Engineer: The target is a 3-hydroxyacyl-ACP dehydratase from an unclassified Motilimonas, with this sequence: MTDYPELIHTKIINEHQAELSLTMPTSLRYFDGHFAASPILPGVAQIEFVMFYGRTVLLLDRTFAGMEVIKFQQLIKPDTQIQLDLKFDPSKSKLYFCYHSDQGLHASGRILLS

The starting design is a 68-residue minibinder: MKLVAVIESEDMEVYIFKNKKGDYYFVEFYKGKPAIYFKMDKEGKVKEIRVVTHKEAYKVIKELEKEN

Folding the sequences together gives this model.
């Protein structure tokens, strides 16, 4: 079991913005029992991963303080190659995120940091 | 406990609650499948995962809503 996606490629745009290529391996703990014949990445995991990569890729040293404008448009399944776009706005202390693939938009929203 | 969001799409419905300590609780429904309950701590890390029936999920939502 693994706790986080496989990070395939990182493109640093600038100090506040990155584009990540991810895969969701079948060994990811969020697929265990969720659901046997049809594994689906939970919405909560998508939020957790945004915070994780905000800290590890954008080197954000701020505290999770909330979320807003969250949308889950398409399910994320195992072995799908997913792009995660991150953009931090330091003036508003918000981390914007968007998951997308060749199937279109999967999820988006904003994390409030303090 | 405060209801933060209800997010609906064709395939899923998510209820998000926040307690006074800053922990979040997600109750996620999937079409034709069991529901899932999650606890996310105030630092944004998932600490608890439980697959539940829809009946149990609605009980959890009522308990989380504690605003009478």
């Amino acid at each position: 079991m693994t706790d986080y996606p496989e990070l395939i490629h990182t493109k640093i745009i600038n100090e506040h913005q990155a584009e990540l290529s991810l895969t969701m391996p079948t060994s990811l703990r969020y697929f265990d029992g969720h659901f046997a014949a049809s594994p689906i990445l939970p919405g909560v995991a998508q939020i957790e991963f945004v915070m994780f990569y905000g800290r590890t890729v954008l080197l954000l040293d701020r505290t999770f303080a909330g979320m807003e404008v969250i949308k889950f448009q398409q399910l994320i399944k195992p072995d799908t190659q997913i792009q995660l776009d991150l953009k931090f706005d330091p003036s508003k202390s918000k981390l914007y995120f968007c998951y997308h693939s060749d199937q279109g938009l999967h999820a988006s929203g904003r994390i409030l940091l303090s | 406990m405060k209801l933060v969001a209800v997010i609906e799409s064709e395939d899923m419905e998510v209820y998000i609650f926040k307690n006074k300590k800053g922990d979040y609780y997600f109750v996620e429904f999937y079409k034709g499948k069991p529901a899932i309950y999650f606890k996310m701590d105030k630092e944004g890390k998932v600490k608890e995962i439980r697959v539940v029936t829809h009946k149990e999920a609605y009980k959890v939502i009522k308990e989380l809503e504690k605003e009478n």

What does the site look like?

Analyst: Every structure and binding effect here is computed rather than measured. The binder lays a five-stranded sheet against the target. The middle of the site is target P42 and a helix bearing G43, V44, I47 and E48. Around it lie target R29 and Y30, loop residues H34, F35, I40 and F72, and a strand with F64 and M67.

Engineer: Is the V46Q variant a gain or a loss for binding?

Analyst: A large predicted loss. In a binder loop, V46 rests against target Y30, V44 and E48, while its backbone hydrogen-bonds to R29 and E48. With glutamine, the model finds no reliable docking arrangement. A longer, polar side chain probably fits this spot poorly.

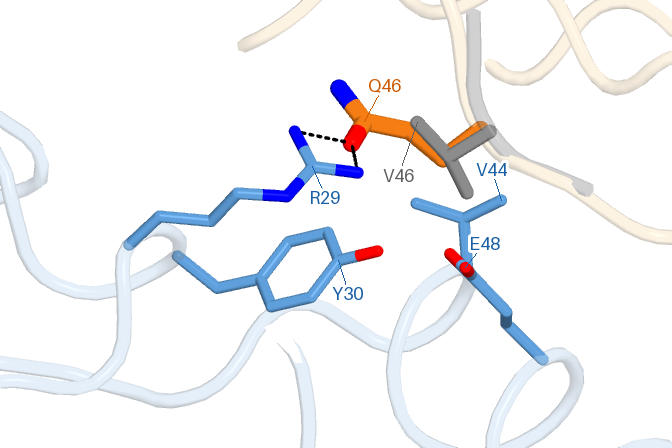
V46Q beside target R29, Y30, V44 and E48, with the old side chain gray, the new one orange and target residues blue. Here and below, any dashes link polar atoms that lie close in one sampled model; the text goes by what most predictions agree on, which may be fewer bonds.

Engineer: Categorise D11N: affinity-enhancing, reducing or neutral.

Analyst: Neutral, by prediction. Aspartate and asparagine both touch target L75 from this binder loop, so the charge seems to matter little. The starting design remains the current lead.

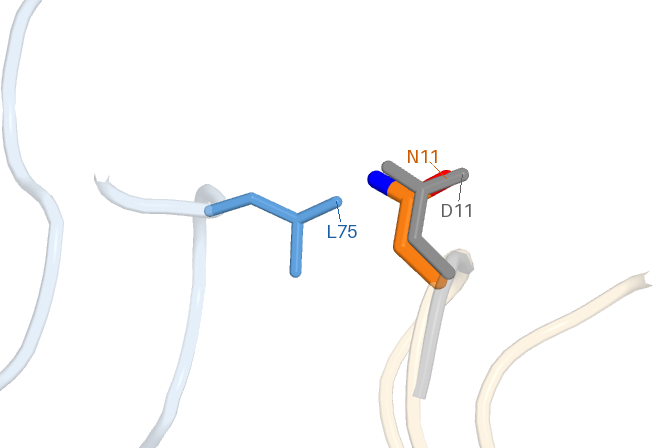
D11N next to target L75.

Engineer: Which way does F26H/E28M shift affinity?

Analyst: Likely far downward. Both sit on the binder's third strand. F26 covers target V44, I47 and M67, and E28 hydrogen-bonds to the backbone of target G43 and V44. The variant has no dependable modelled placement. It makes a hydrophobic contact more polar and a polar contact hydrophobic, and either could be responsible.

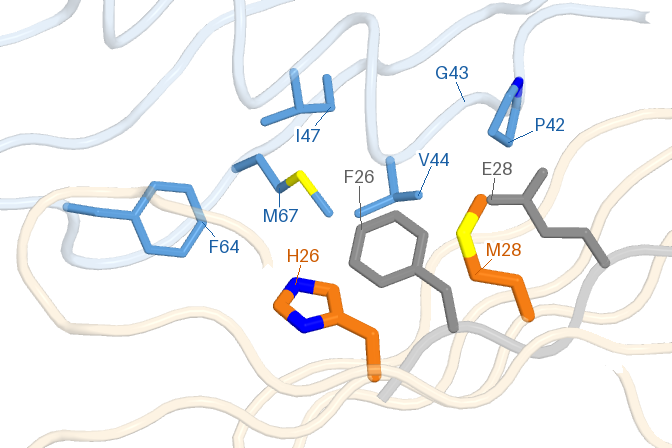
F26H/E28M with target P42, G43, V44, I47, F64 and M67.

Engineer: After P34T/M40E, does the binder attach better?

Analyst: No, it is expected to attach far less well. The binder's loop residue P34 touches target F35, and M40, on its fourth strand, lies against target V44, I47, E48 and F64. Again the docking becomes uncertain. Glutamate among greasy side chains and beside another acid is a plausible cause, though the swaps aren't separated.

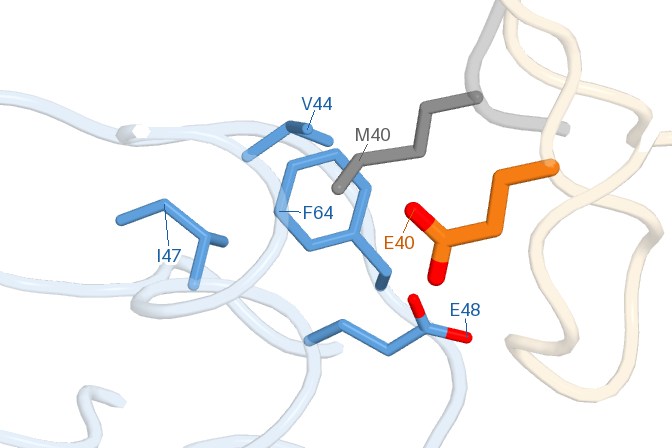
M40E among target V44, I47, E48 and F64.

Engineer: Where does G44A land relative to the current lead?

Analyst: Above it, in the predictions. Glycine in this binder loop only grazes target E48 and F64, whereas alanine settles against target M51 and F64. The added methyl probably fills a small hydrophobic gap. Binder I7 also gains target K71, while binder M40 loses target E48. This variant becomes the current lead.

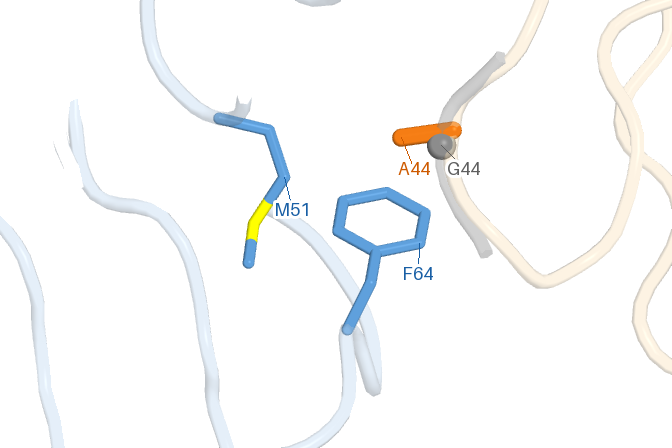
G44A facing target M51 and F64.

Engineer: Is N19D/Y37L a gain or a loss?

Analyst: A predicted gain, so both swaps carry forward. These positions, on the binder's second and fourth strands, have no lasting contact with the target before or after. Elsewhere, binder M12 reaches target P42, and binder E28 stops resting against target G43. The contacts don't explain the gain or single out either swap.

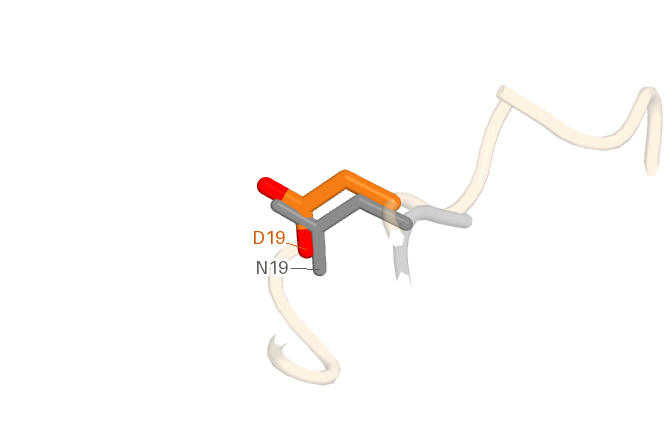
N19D, with no target residue near enough to draw.

Engineer: How would you categorise F26K?

Analyst: Strongly affinity-reducing, as modelled. The binder's ring over target V44, I47 and M67 is gone, and no trustworthy complex emerges. This swap isolates position 26, and suggests that the hydrophobic patch wants a nonpolar cover and tolerates a charge badly.

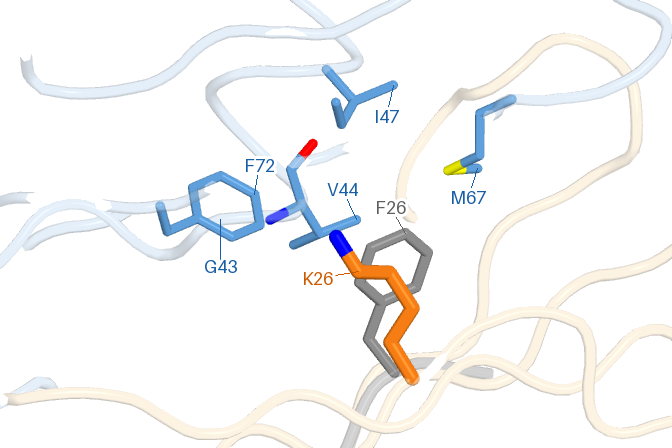
F26K with target G43, V44, I47, M67 and F72.

Engineer: Predict the direction for Y30H/E43Q.

Analyst: Neither direction; affinity is likely unchanged. On the binder's third strand, Y30 touches target F35 and I40, while histidine touches I40 and P42. In the loop, binder E43 has a salt bridge to target R55 in the current lead, and glutamine makes a backbone hydrogen bond to it instead. Other contacts come and go. The salt bridge looks dispensable, unless the changes offset each other. Neither swap is kept.

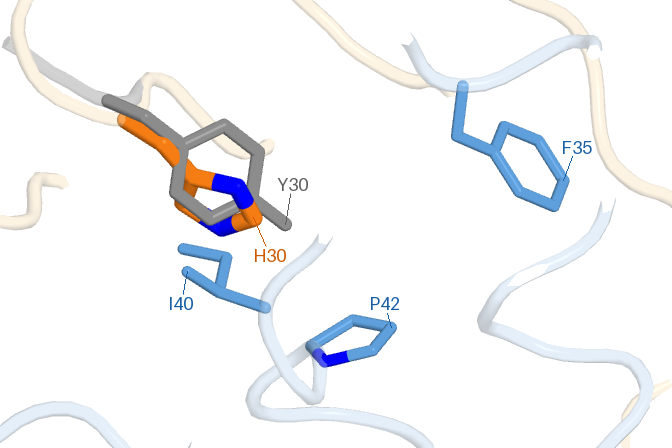
Y30H near target F35, I40 and P42.

Engineer: Does Y15W/N68S make the binder attach better?

Analyst: No, predicted attachment is about as before. Position 15 is on the binder's second strand and 68 is its last residue. Neither engages the target steadily with either side chain, so the larger ring has no evident partner. The current lead stands.

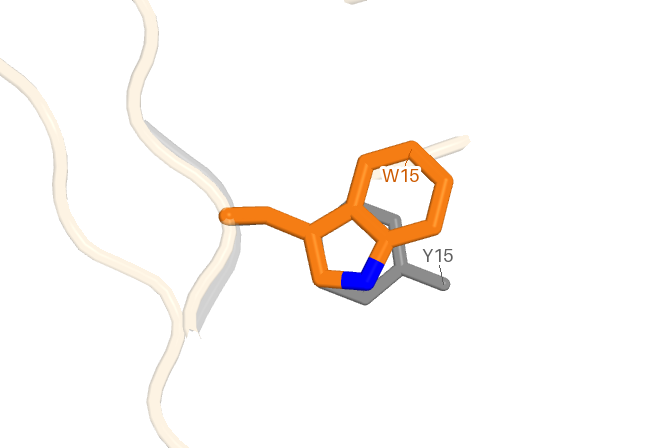
Y15W, with no target residue within drawing range.

Engineer: Where does I36F/L64F land?

Analyst: It is predicted to land above the current lead, and replaces it. On the binder's fourth strand, F36 meets target H34 and F35, as isoleucine did, and a ring may suit those two rings better. Binder position 64, in the helix, has no persistent target contact either way, but could act through the fold, so the credit can't be assigned. Binder I16 also gains target M67, while binder M12 loses target P42 and L75.

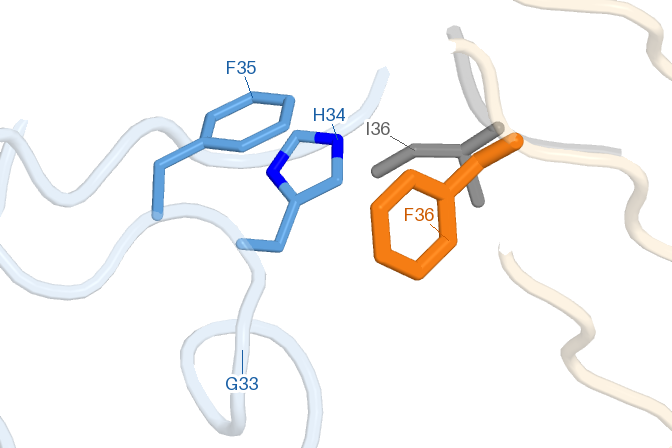
I36F alongside target G33, H34 and F35.

Engineer: Gain or loss for E28L?

Analyst: A heavy loss is expected. Leucine keeps the binder's contact with target P42 but cannot make the hydrogen bonds to the backbone of G43 and V44. Those target residues begin a helix, where exposed backbone NH groups typically welcome a carboxylate. Binder Y30 picks up a bond to target G43, apparently without making up the difference.

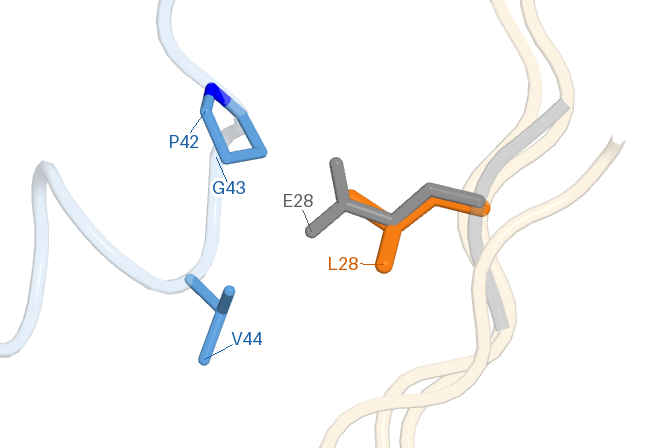
E28L at target P42, G43 and V44.

Engineer: Which category fits E28Q/Y30F?

Analyst: Affinity-reducing, and by a wide predicted margin. Binder Q28 keeps target P42 and the bond to G43, but loses the bond to V44. Binder F30 keeps target I40 and trades H34 and F35 for P42 and L75, and binder P34 also loses F35. An amide may be an inadequate substitute for the carboxylate, though the tyrosine swap could contribute.

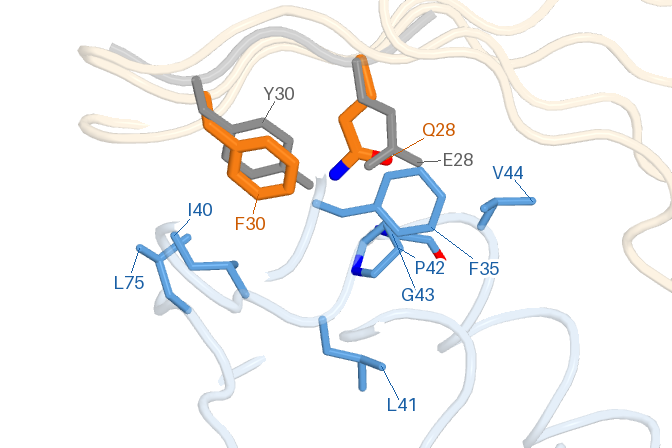
E28Q/Y30F with target F35, I40, L41, P42, G43, V44 and L75.

Engineer: In which direction does V4L/E43R move affinity?

Analyst: Probably in neither. V4, on the binder's first strand, just brushes target M67, and leucine makes no regular contact. Binder R43 keeps the backbone hydrogen bond to target R55 that E43 makes in the current lead. A main-chain bond would explain why even a reversed charge is tolerated. The swaps are not carried forward.

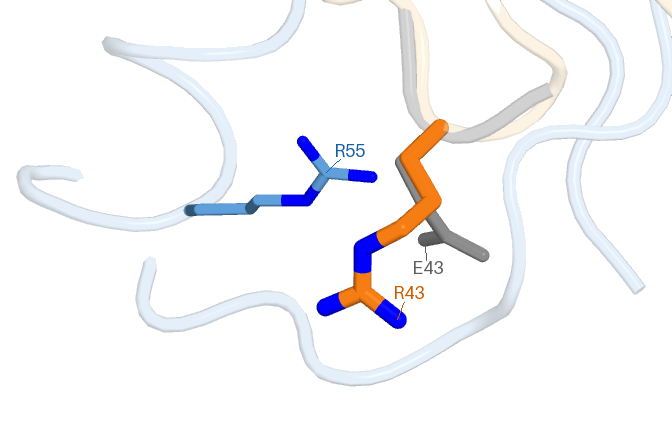
E43R next to target R55.

Engineer: Does the binder attach better with E28F?

Analyst: No, the prediction is much weaker attachment. Phenylalanine holds none of glutamate's contacts with target P42, G43 and V44. Binder I7, V14 and I16 also lose target K71, F72 and M67, respectively. The ring cannot supply those hydrogen bonds, and its bulk may unsettle the neighbouring strands.

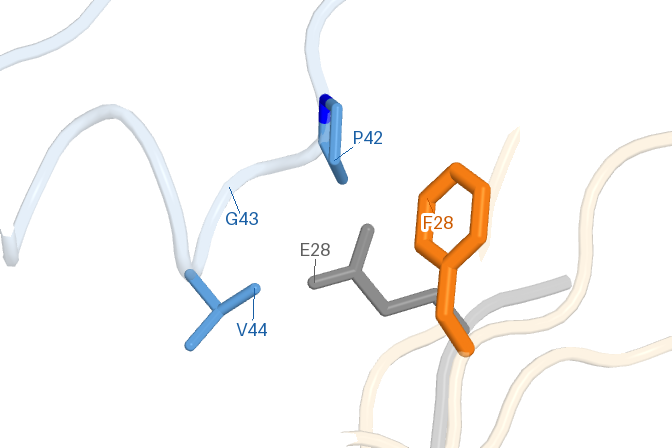
E28F beside target P42, G43 and V44.

Engineer: Where does F38M/E43Q fall against the current lead?

Analyst: Below it, as computed. On the binder's fourth strand, M38 touches target P42 and V44 just as F38 does, and binder Q43 retains the backbone bond to target R55. Binder I16 loses target M67, while binder Y30 and F36 each add a contact. E43Q also appears in an earlier neutral variant, so I suspect the lost ring, as flexible methionine may fit less snugly.

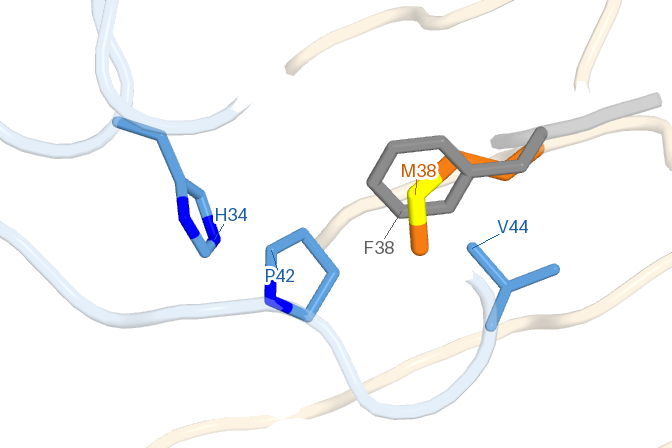
F38M with target H34, P42 and V44.

Engineer: Is V4I/P34A a gain or a loss?

Analyst: Seemingly a wash in the model. Binder I4 skims target M67 as valine does, and binder A34 has only a faint contact with target F35, where proline rests against it. That edge contact appears to matter little, which points further toward M40E in the P34T/M40E result. The current lead is unchanged.

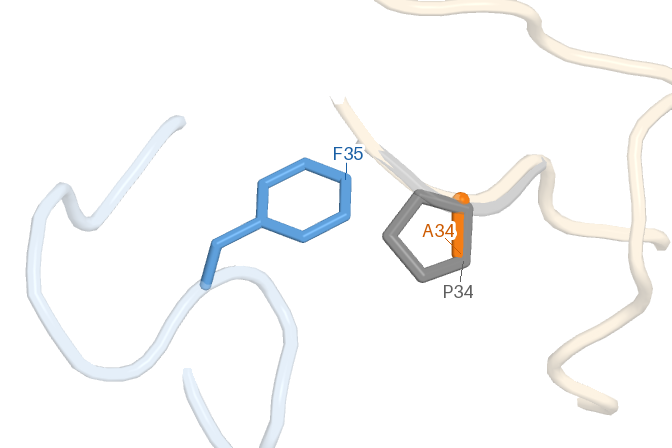
P34A near target F35.

Engineer: Categorise F38N/E43L.

Analyst: Sharply affinity-reducing, according to the prediction. Binder N38 keeps target V44 but loses P42. Binder L43 loses the backbone bond to target R55 and only grazes R55 and F64. A small polar residue is probably a poor cover for proline and valine, in keeping with the methionine variant, though the lost hydrogen bond may matter too.

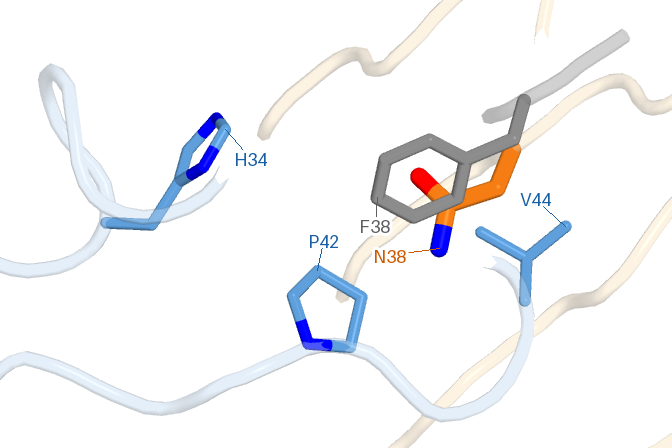
F38N with target H34, P42 and V44.

Engineer: Which design comes out best overall?

Analyst: The one carrying N19D/I36F/Y37L/G44A/L64F. It is predicted to bind far better than the start, with a confidently modelled interface. Its sequence is: MKLVAVIESEDMEVYIFKDKKGDYYFVEFYKGKPAFLFKMDKEAKVKEIRVVTHKEAYKVIKEFEKEN

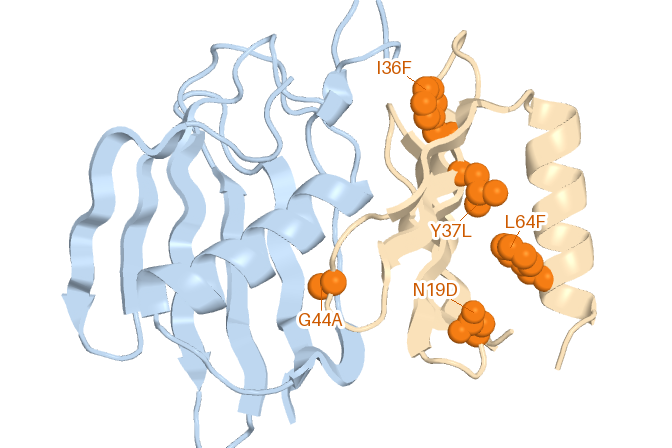
The whole final complex, with the target pale blue, the binder pale orange and side chains that differ from the start as orange spheres.

Engineer: What does this target want from a binder?

Analyst: The predictions favor a glutamate at binder position 28, bonded to the backbone of target G43 and V44, with nonpolar side chains around it. Binder F26 covers target V44, I47 and M67, and V46 meets target Y30 and V44, with its backbone bonded to R29 and E48. A small alanine at binder position 44 suits target M51 and F64.

On evidence from paired swaps, they also favor binder F38 over target P42 and V44, binder M40 against target V44, I47 and F64, and binder F36 beside target H34 and F35. The binder's first two strands and their connecting loop hold target F72, though those contacts are untested.

Binder positions 4, 11, 15, 34 and 68 look more forgiving, as does 43 while its backbone bond survives. The predictions argue against replacing E28, even with glutamine, and against polar or charged side chains at binder positions 26 and 46, and probably 38 and 40.